A minibinder against a Sulfolobaceae winged helix-turn-helix domain-containing protein

The binder covered a mostly helical surface of the target, a winged helix-turn-helix domain-containing protein from Sulfolobaceae. The site ran from a patch near the N-terminus along a helix bearing aromatic, aliphatic and charged side chains. The 65-residue binder lay against it with two helices.

Target sequence: MFPSRKKRTEFDIEHDILSACKSGIRKTALMYKANLSYELAKKYISRLLRRGFISFDGTLYYTTESGLKRLEDLEEFQKKRSEFEAICEKLRSASRDMPEEDTTKKEGHRFFGRTMEKKGRHT

Starting binder sequence: GYRDRRRRREKYREFFDDFRRYAMELIEENARRNPELAKEIKEKAEYLLFKLEQDIDILFDDDDD

The predicted pose of the binder on its target:
Amino acid sequence: MFPSRKKRTEFDIEHDILSACKSGIRKTALMYKANLSYELAKKYISRLLRRGFISFDGTLYYTTESGLKRLEDLEEFQKKRSEFEAICEKLRSASRDMPEEDTTKKEGHRFFGRTMEKKGRHT
Amino acid sequence: GYRDRRRRREKYREFFDDFRRYAMELIEENARRNPELAKEIKEKAEYLLFKLEQDIDILFDDDDD
Repeated sequence: MFPSRKKRTEFDIEHDILSACKSGIRKTALMYKANLSYELAKKYISRLLRRGFISFDGTLYYTTESGLKRLEDLEEFQKKRSEFEAICEKLRSASRDMPEEDTTKKEGHRFFGRTMEKKGRHT
Repeated sequence: GYRDRRRRREKYREFFDDFRRYAMELIEENARRNPELAKEIKEKAEYLLFKLEQDIDILFDDDDD
């Protein structure tokens, strides 16, 4: 089970920061554009500075040359992740719309879902 | 640190393993009706999962904190 798309992974946060810093950006504008809380900004801006993916000139943050290459890698990862998720959604939709082989009875609890989830199992 | 990076990488690999199982179950559910389409989709899904795992290794290799 892949993490929720609404909650960003650490790589999504890196992507958003690197993308926002391409043309130079002030910290407060960066936090707004990359949707950063104070704690996320503190953690990830320092991490990206330390790794040399962004630089700070005293006023603006800029994505460096190595940061642009990192951004390309992050975008390829996001693209492949999205393609795989789309495949799974297509299959899930096809399963819901598939006619049952036994069309005379619709009592299979796998097709109707269960009224309660099983805990401690992930297969 | 390298231990934190290793822990985060292992977490992602666990997610990929769970995700692989989920995807394979969906493919198997569809295989009876359209076995050739299910085979094609399975091959594409396995390829994408393999590439995603490689991308994670690359992304964590650049993170030497």

All structures and binding changes came from computational prediction, and none was measured at the bench. A script chose the substitutions, and each mutant was built on and compared with the incumbent, the best design up to that point.

Mutant 1. N30V and L52T were made together. In the binder's first helix, N30 had hydrogen-bonded to target S95 and the backbone of L91. In the second, L52 had nestled among target F77, K80, R81 and F84. With both substitutions, binding was expected to fall sharply, and the starting design stayed. The mutant could not be placed reliably. Lost hydrogen bonds and reduced nonpolar bulk were both plausible causes, but could not be separated.

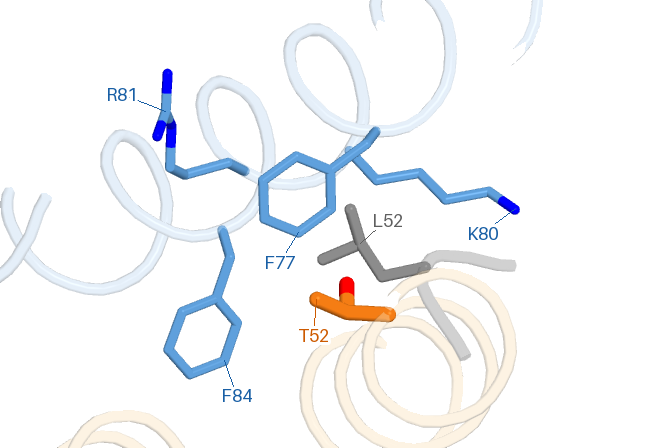
L52T beside target F77, K80, R81 and F84, with the old side chain gray, the new one orange and target residues blue. In every panel, a dashed line is a polar contact in that particular model; the text follows the consensus of the predictions, so the two can differ.

Mutant 2. R33V shortened a first-helix side chain that had rested against target M98. It was a probable wash and was not kept. Valine still reached M98, suggesting that arginine's charge added little here.

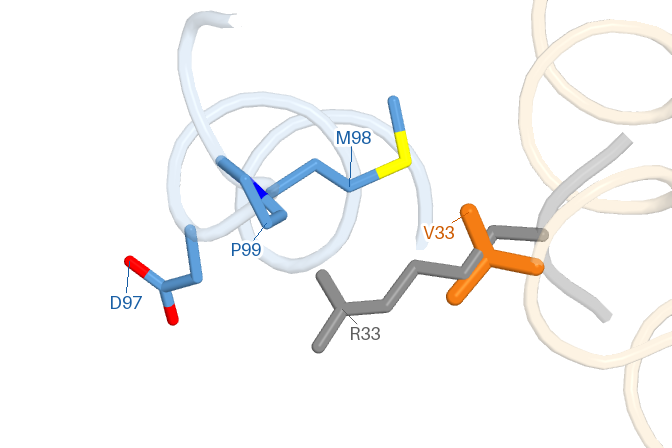
R33V with target D97, M98 and P99.

Mutant 3. L48W enlarged a second-helix residue that had lain against target E83 and F84. Predicted affinity dropped steeply, and the substitution was discarded. No dependable bound arrangement emerged. The indole may have been too bulky to fit between the helices.

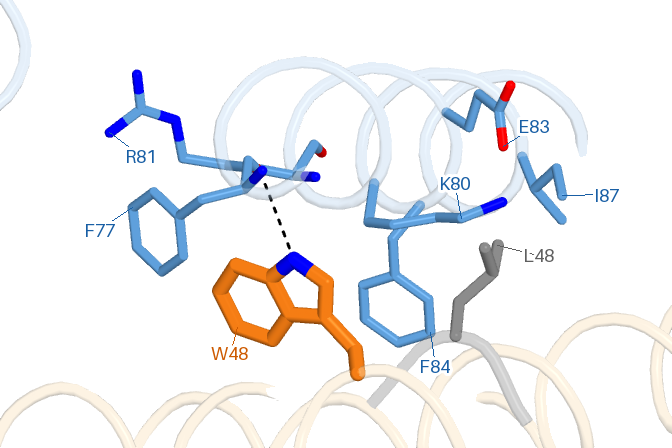
L48W with target F77, K80, R81, E83, F84 and I87.

Mutant 4. L48A trimmed the same leucine, while D55F replaced a second-helix aspartate that had touched target F77 and formed a salt bridge with K80. Following these substitutions, the complex showed impaired predicted binding, and neither was retained. Its geometry was uncertain. Alanine could have left a gap beside target F84, and phenylalanine could not form the salt bridge, but the pair did not reveal which mattered.

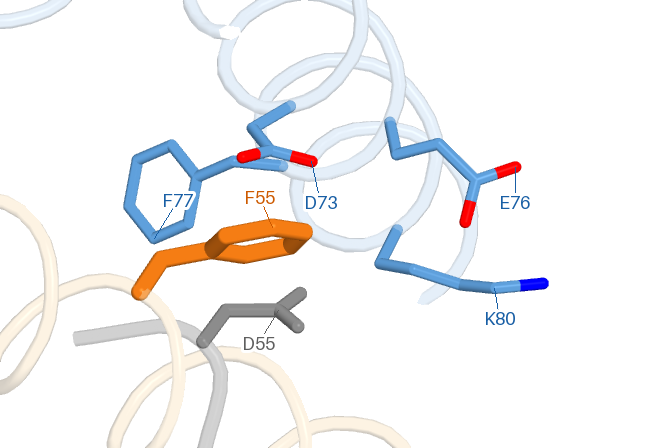
D55F with target D73, E76, F77 and K80.

Mutant 5. L52K changed only the leucine seated among target F77, K80, R81 and F84. It was likely very detrimental to binding and was dropped. The model found no convincing placement. Lysine would have brought positive charge between aromatic rings and near two basic residues. A need for nonpolar packing here would also fit the earlier mutant containing L52T.

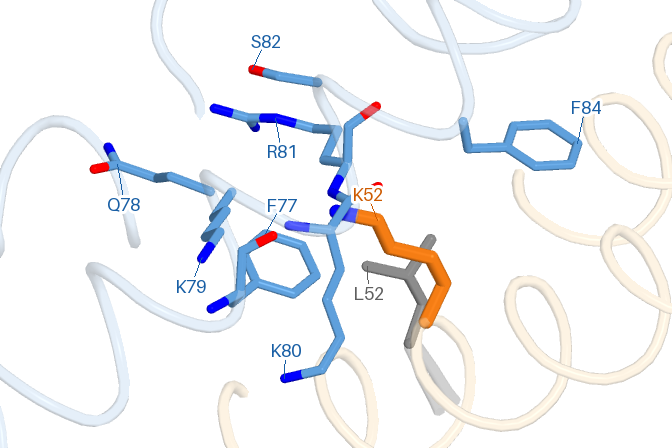
L52K laid onto the earlier design's pose, with target F77 through S82 and F84.

Mutant 6. I41L moved the branch point of a second-helix side chain that had contacted target L91. According to the model, it likely enhanced binding greatly, and this mutant became the incumbent. Leucine kept L91 and also reached target I87 and K90. Branching farther from the backbone probably let it cover more of this patch, and leucine generally suits helices well.

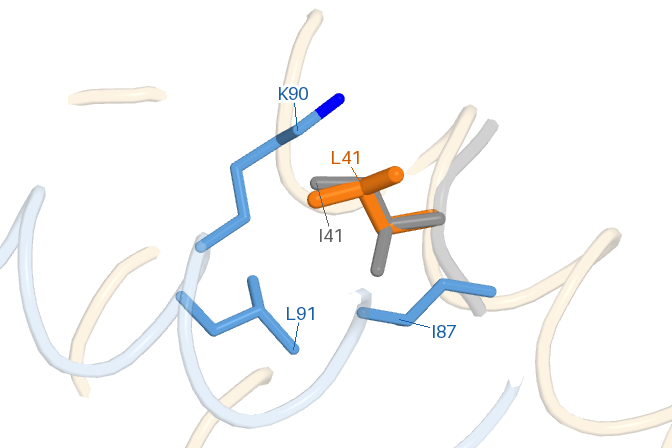
I41L with target I87, K90 and L91.

Mutant 7. Y22W replaced a first-helix tyrosine that, in the incumbent, had touched target C88, M116 and E117 and hydrogen-bonded to the E117 backbone. Binding was expected to decrease greatly, so tyrosine stayed. Tryptophan kept C88 but otherwise met target R92 and H109. The missing hydroxyl or larger ring may have been responsible, although contacts with the target's C-terminal stretch varied between models and were weak evidence.

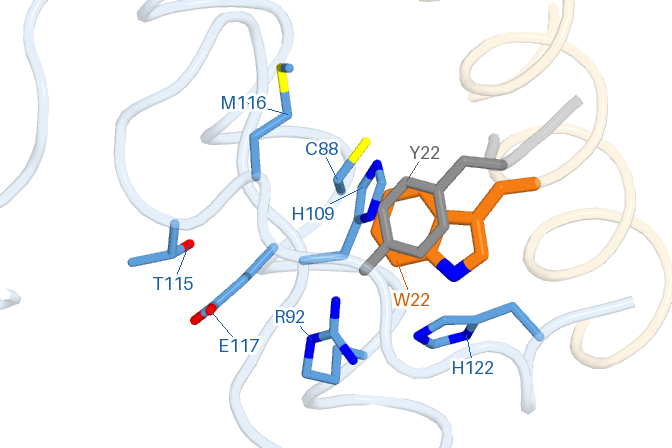
Y22W with target C88, R92, H109, T115, M116, E117 and H122.

Mutant 8. R8Q neutralized a first-helix arginine that had formed a salt bridge with target E10 while lying near the like-charged R47. The result was a probable large impairment, and R8 was retained. Glutamine only grazed E10. The salt bridge was apparently worth more than any relief from repulsion by R47.

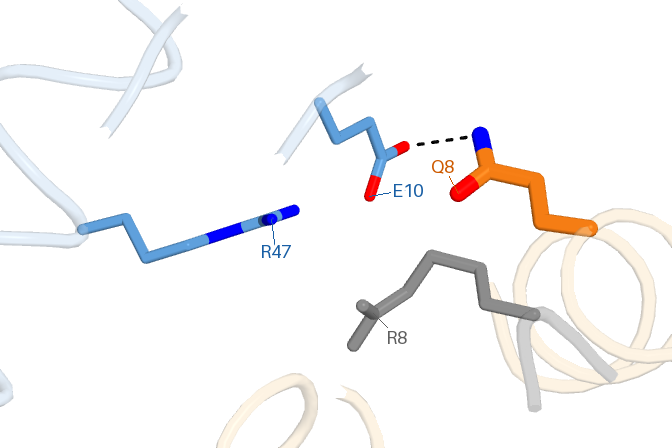
R8Q with target E10 and R47.

Mutant 9. N30Q lengthened the binder's amide that had hydrogen-bonded to target S95 and the L91 backbone. Predicted affinity went down, and the incumbent stood. Glutamine still touched L91 but made neither hydrogen bond, and binder L26 lost contact with target C88 and R92. The extra methylene probably put the amide out of register and disturbed nearby packing.

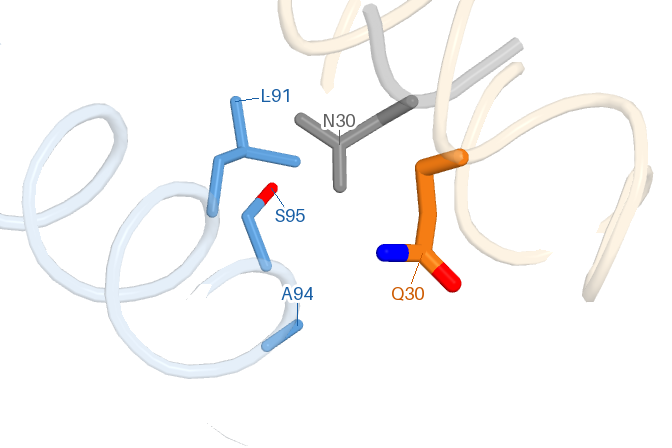
N30Q with target L91, A94 and S95.

Mutant 10. L59D altered a second-helix leucine that had been enclosed by target F11, R70, D73, L74 and F77, with a backbone hydrogen bond to R70. Following the substitution, modelled binding was severely impaired, and the mutant was set aside. No trustworthy complex was obtained. Burying a carboxylate in this largely nonpolar pocket, next to target D73, was probably costly.

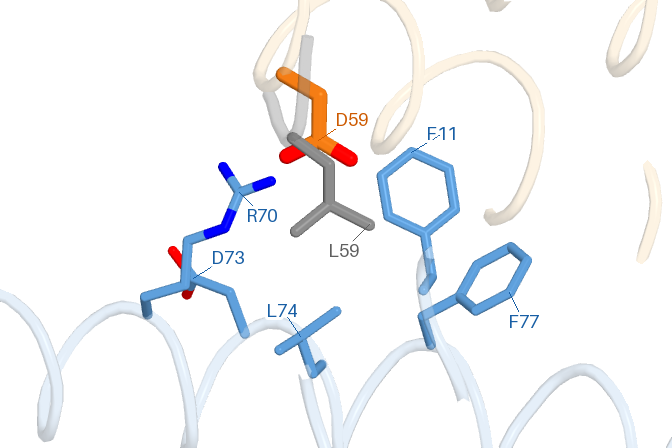
L59D laid onto the earlier design's pose, with target F11, R70, D73, L74 and F77.

Mutant 11. F16M replaced a first-helix ring that had only brushed target F77. It was likely neutral for binding and was not adopted. Methionine made no consistent target contact. Elsewhere, binder Y12 gained target F77 while binder I56 lost target F11. Position 16 seemed peripheral to the interface.

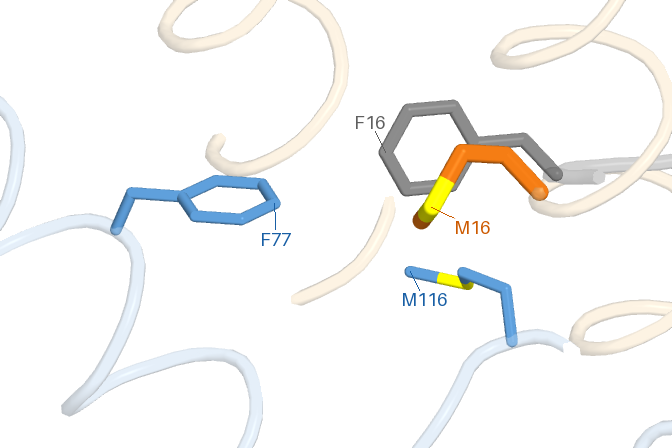
F16M with target F77 and M116.

Mutant 12. Y12F removed the hydroxyl from a first-helix ring that had sat against target E10 and F11. From what the model said, it likely enhanced binding, and it joined I41L in the incumbent. Phenylalanine kept those neighbors and added target T9, while binder D62 gained a backbone hydrogen bond with target R51. The ring may have settled more closely without a hydroxyl to accommodate.

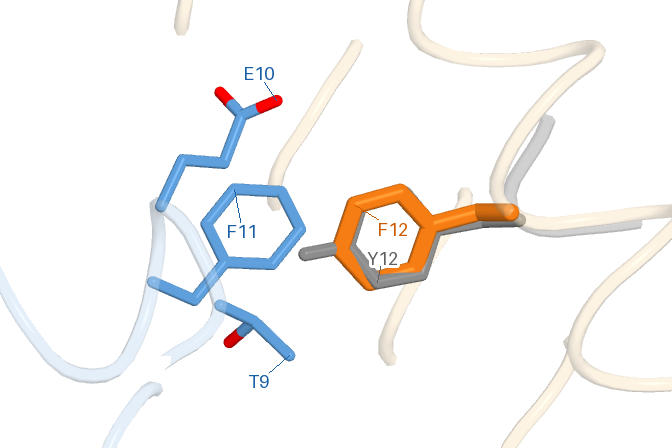
Y12F with target T9, E10 and F11.

Mutant 13. L59I put an isomer in place of the leucine surrounded by target F11, R70, D73, L74 and F77. Binding was expected to fall far below the incumbent's, so leucine remained. Isoleucine held F11, L74 and the backbone hydrogen bond to R70, but no longer packed against R70, D73 or F77. Binder D63 also lost a backbone hydrogen bond with target R51. Taken with L59D, this suggested that the pocket needed leucine's shape as well as its hydrophobicity.

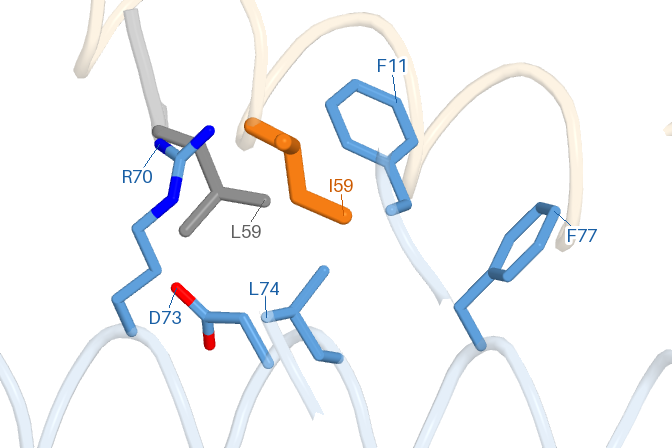
L59I with target F11, R70, D73, L74 and F77.

Mutant 14. L49F enlarged a second-helix residue that had leaned on target F84. It was a probable impairment and was not carried forward. The new ring still met F84. Binder F12, F19 and R33 gained target contacts, while binder I56 lost target F11. Crowding may have shifted the helices, but the contacts gave no clear explanation.

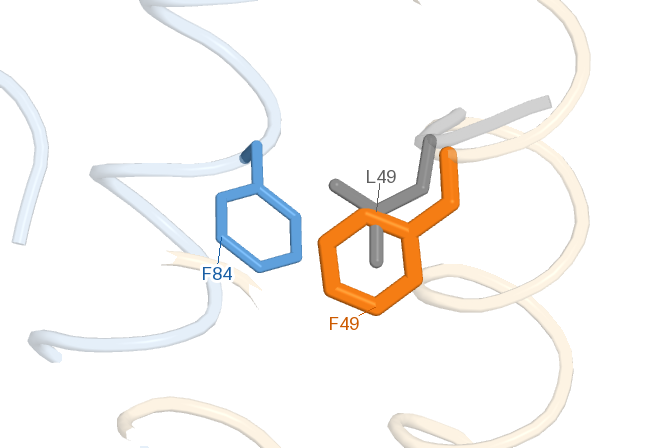
L49F with target F84.

Mutant 15. D55E and D63E lengthened two second-helix acids. D55 had touched target F77 and formed a salt bridge with K80, while D63 had formed salt bridges with target R51 and R70. Predicted affinity went up, and both entered the incumbent. E55 gave up the K80 bridge and lay against target E76 and F77, close to the negative charges of D73 and E76. E63 kept its bridges and packed against R51. Binder K44 and I58 gained target I87 and D73, respectively, while backbone hydrogen bonds with R51 disappeared. Added packing or glutamate's greater helix preference may have helped, but neither substitution could be credited alone.

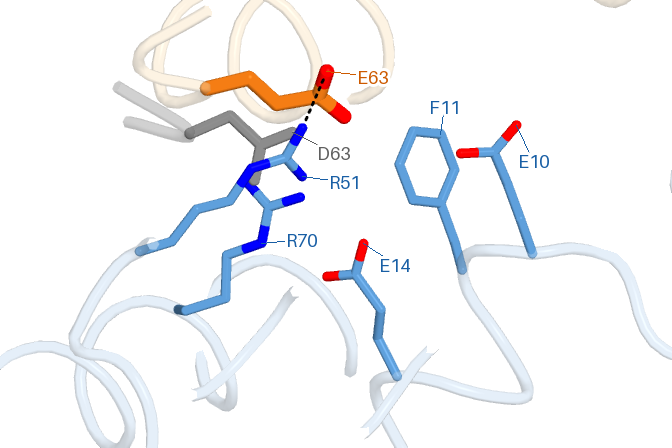
D63E with target E10, F11, E14, R51 and R70.

Mutant 16. L49N made the binder's leucine beside target F84 smaller and polar. Following this substitution, predicted binding was strongly impaired, and the incumbent was unchanged. Asparagine had no lasting target contact, and binder I56 again lost target F11. Considered with L49F, this pointed to a need for a medium-sized nonpolar side chain.

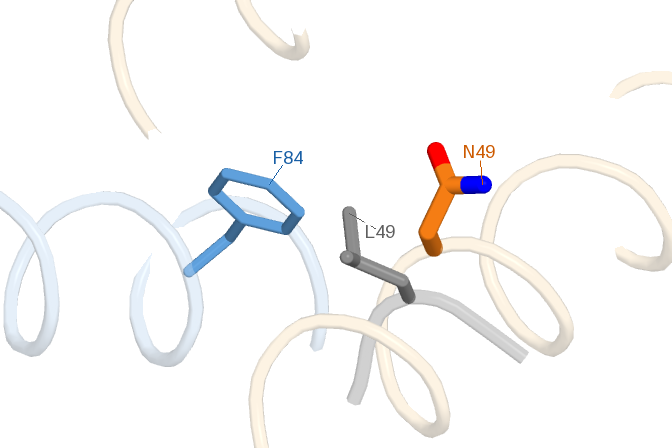
L49N with target F84.

Mutant 17. F19M replaced a first-helix ring that had contacted target F84, R110, F111 and M116. It was likely beneficial for binding and was carried forward. Methionine touched only F84. A flexible chain may have fitted that ring better, although the contacts alone did not account for the gain.

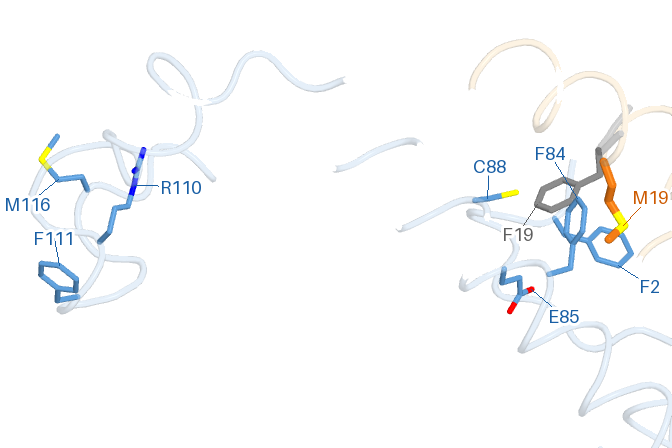
F19M with target F2, F84, E85, C88, R110, F111 and M116.

Mutant 18. D64P changed a residue at the end of the binder's second helix that had made no persistent target contact. According to the model, it likely had no appreciable effect on binding, and it was not kept. Proline touched target R51, to no evident advantage. So near the terminus, its tendency to break helices probably mattered little.

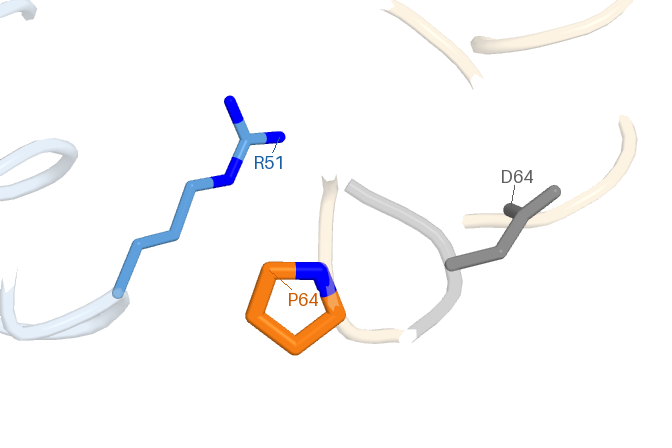
D64P with target R51, the old binder laid onto the new pose.

The best design overall was mutant 17, carrying Y12F, F19M, I41L, D55E and D63E. It was predicted to bind far better than the starting design, with a confidently modelled interface.

Final binder sequence: GYRDRRRRREKFREFFDDMRRYAMELIEENARRNPELAKELKEKAEYLLFKLEQEIDILFDDEDD

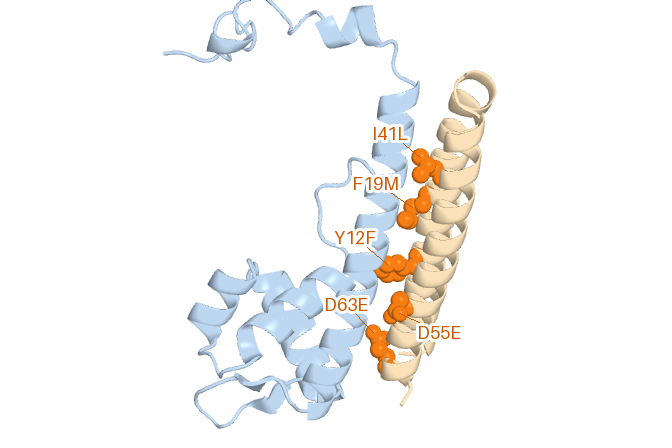
The whole final complex, with the target pale blue, the binder pale orange and side chains that differ from the start as orange spheres.

For this target, the predictions favored closely fitted nonpolar side chains along the helical face. Binder L59 filled the pocket formed by target F11, L74 and F77, and binder L52 sat beside target F77, K80 and R81. Binder L48, L49 and M19 gathered around target F84, while binder L41 covered target I87 and L91. Phenylalanine was preferred to tyrosine at binder position 12, against target F11, and tyrosine to tryptophan at 22, beside target C88.

Among polar residues, the predictions favored binder R8 opposite target E10 and the short amide of binder N30 at the target's L91 backbone. Glutamates at binder positions 55 and 63 were favored as a pair, the latter facing target R51 and R70. Positions 16, 33 and 64 tolerated the substitutions tried. The models argued against charge at 52 or 59, a polar residue at 49, larger aromatics at 22, 48 or 49, and beta-branching at 59. They also disfavored neutralizing R8 or lengthening N30.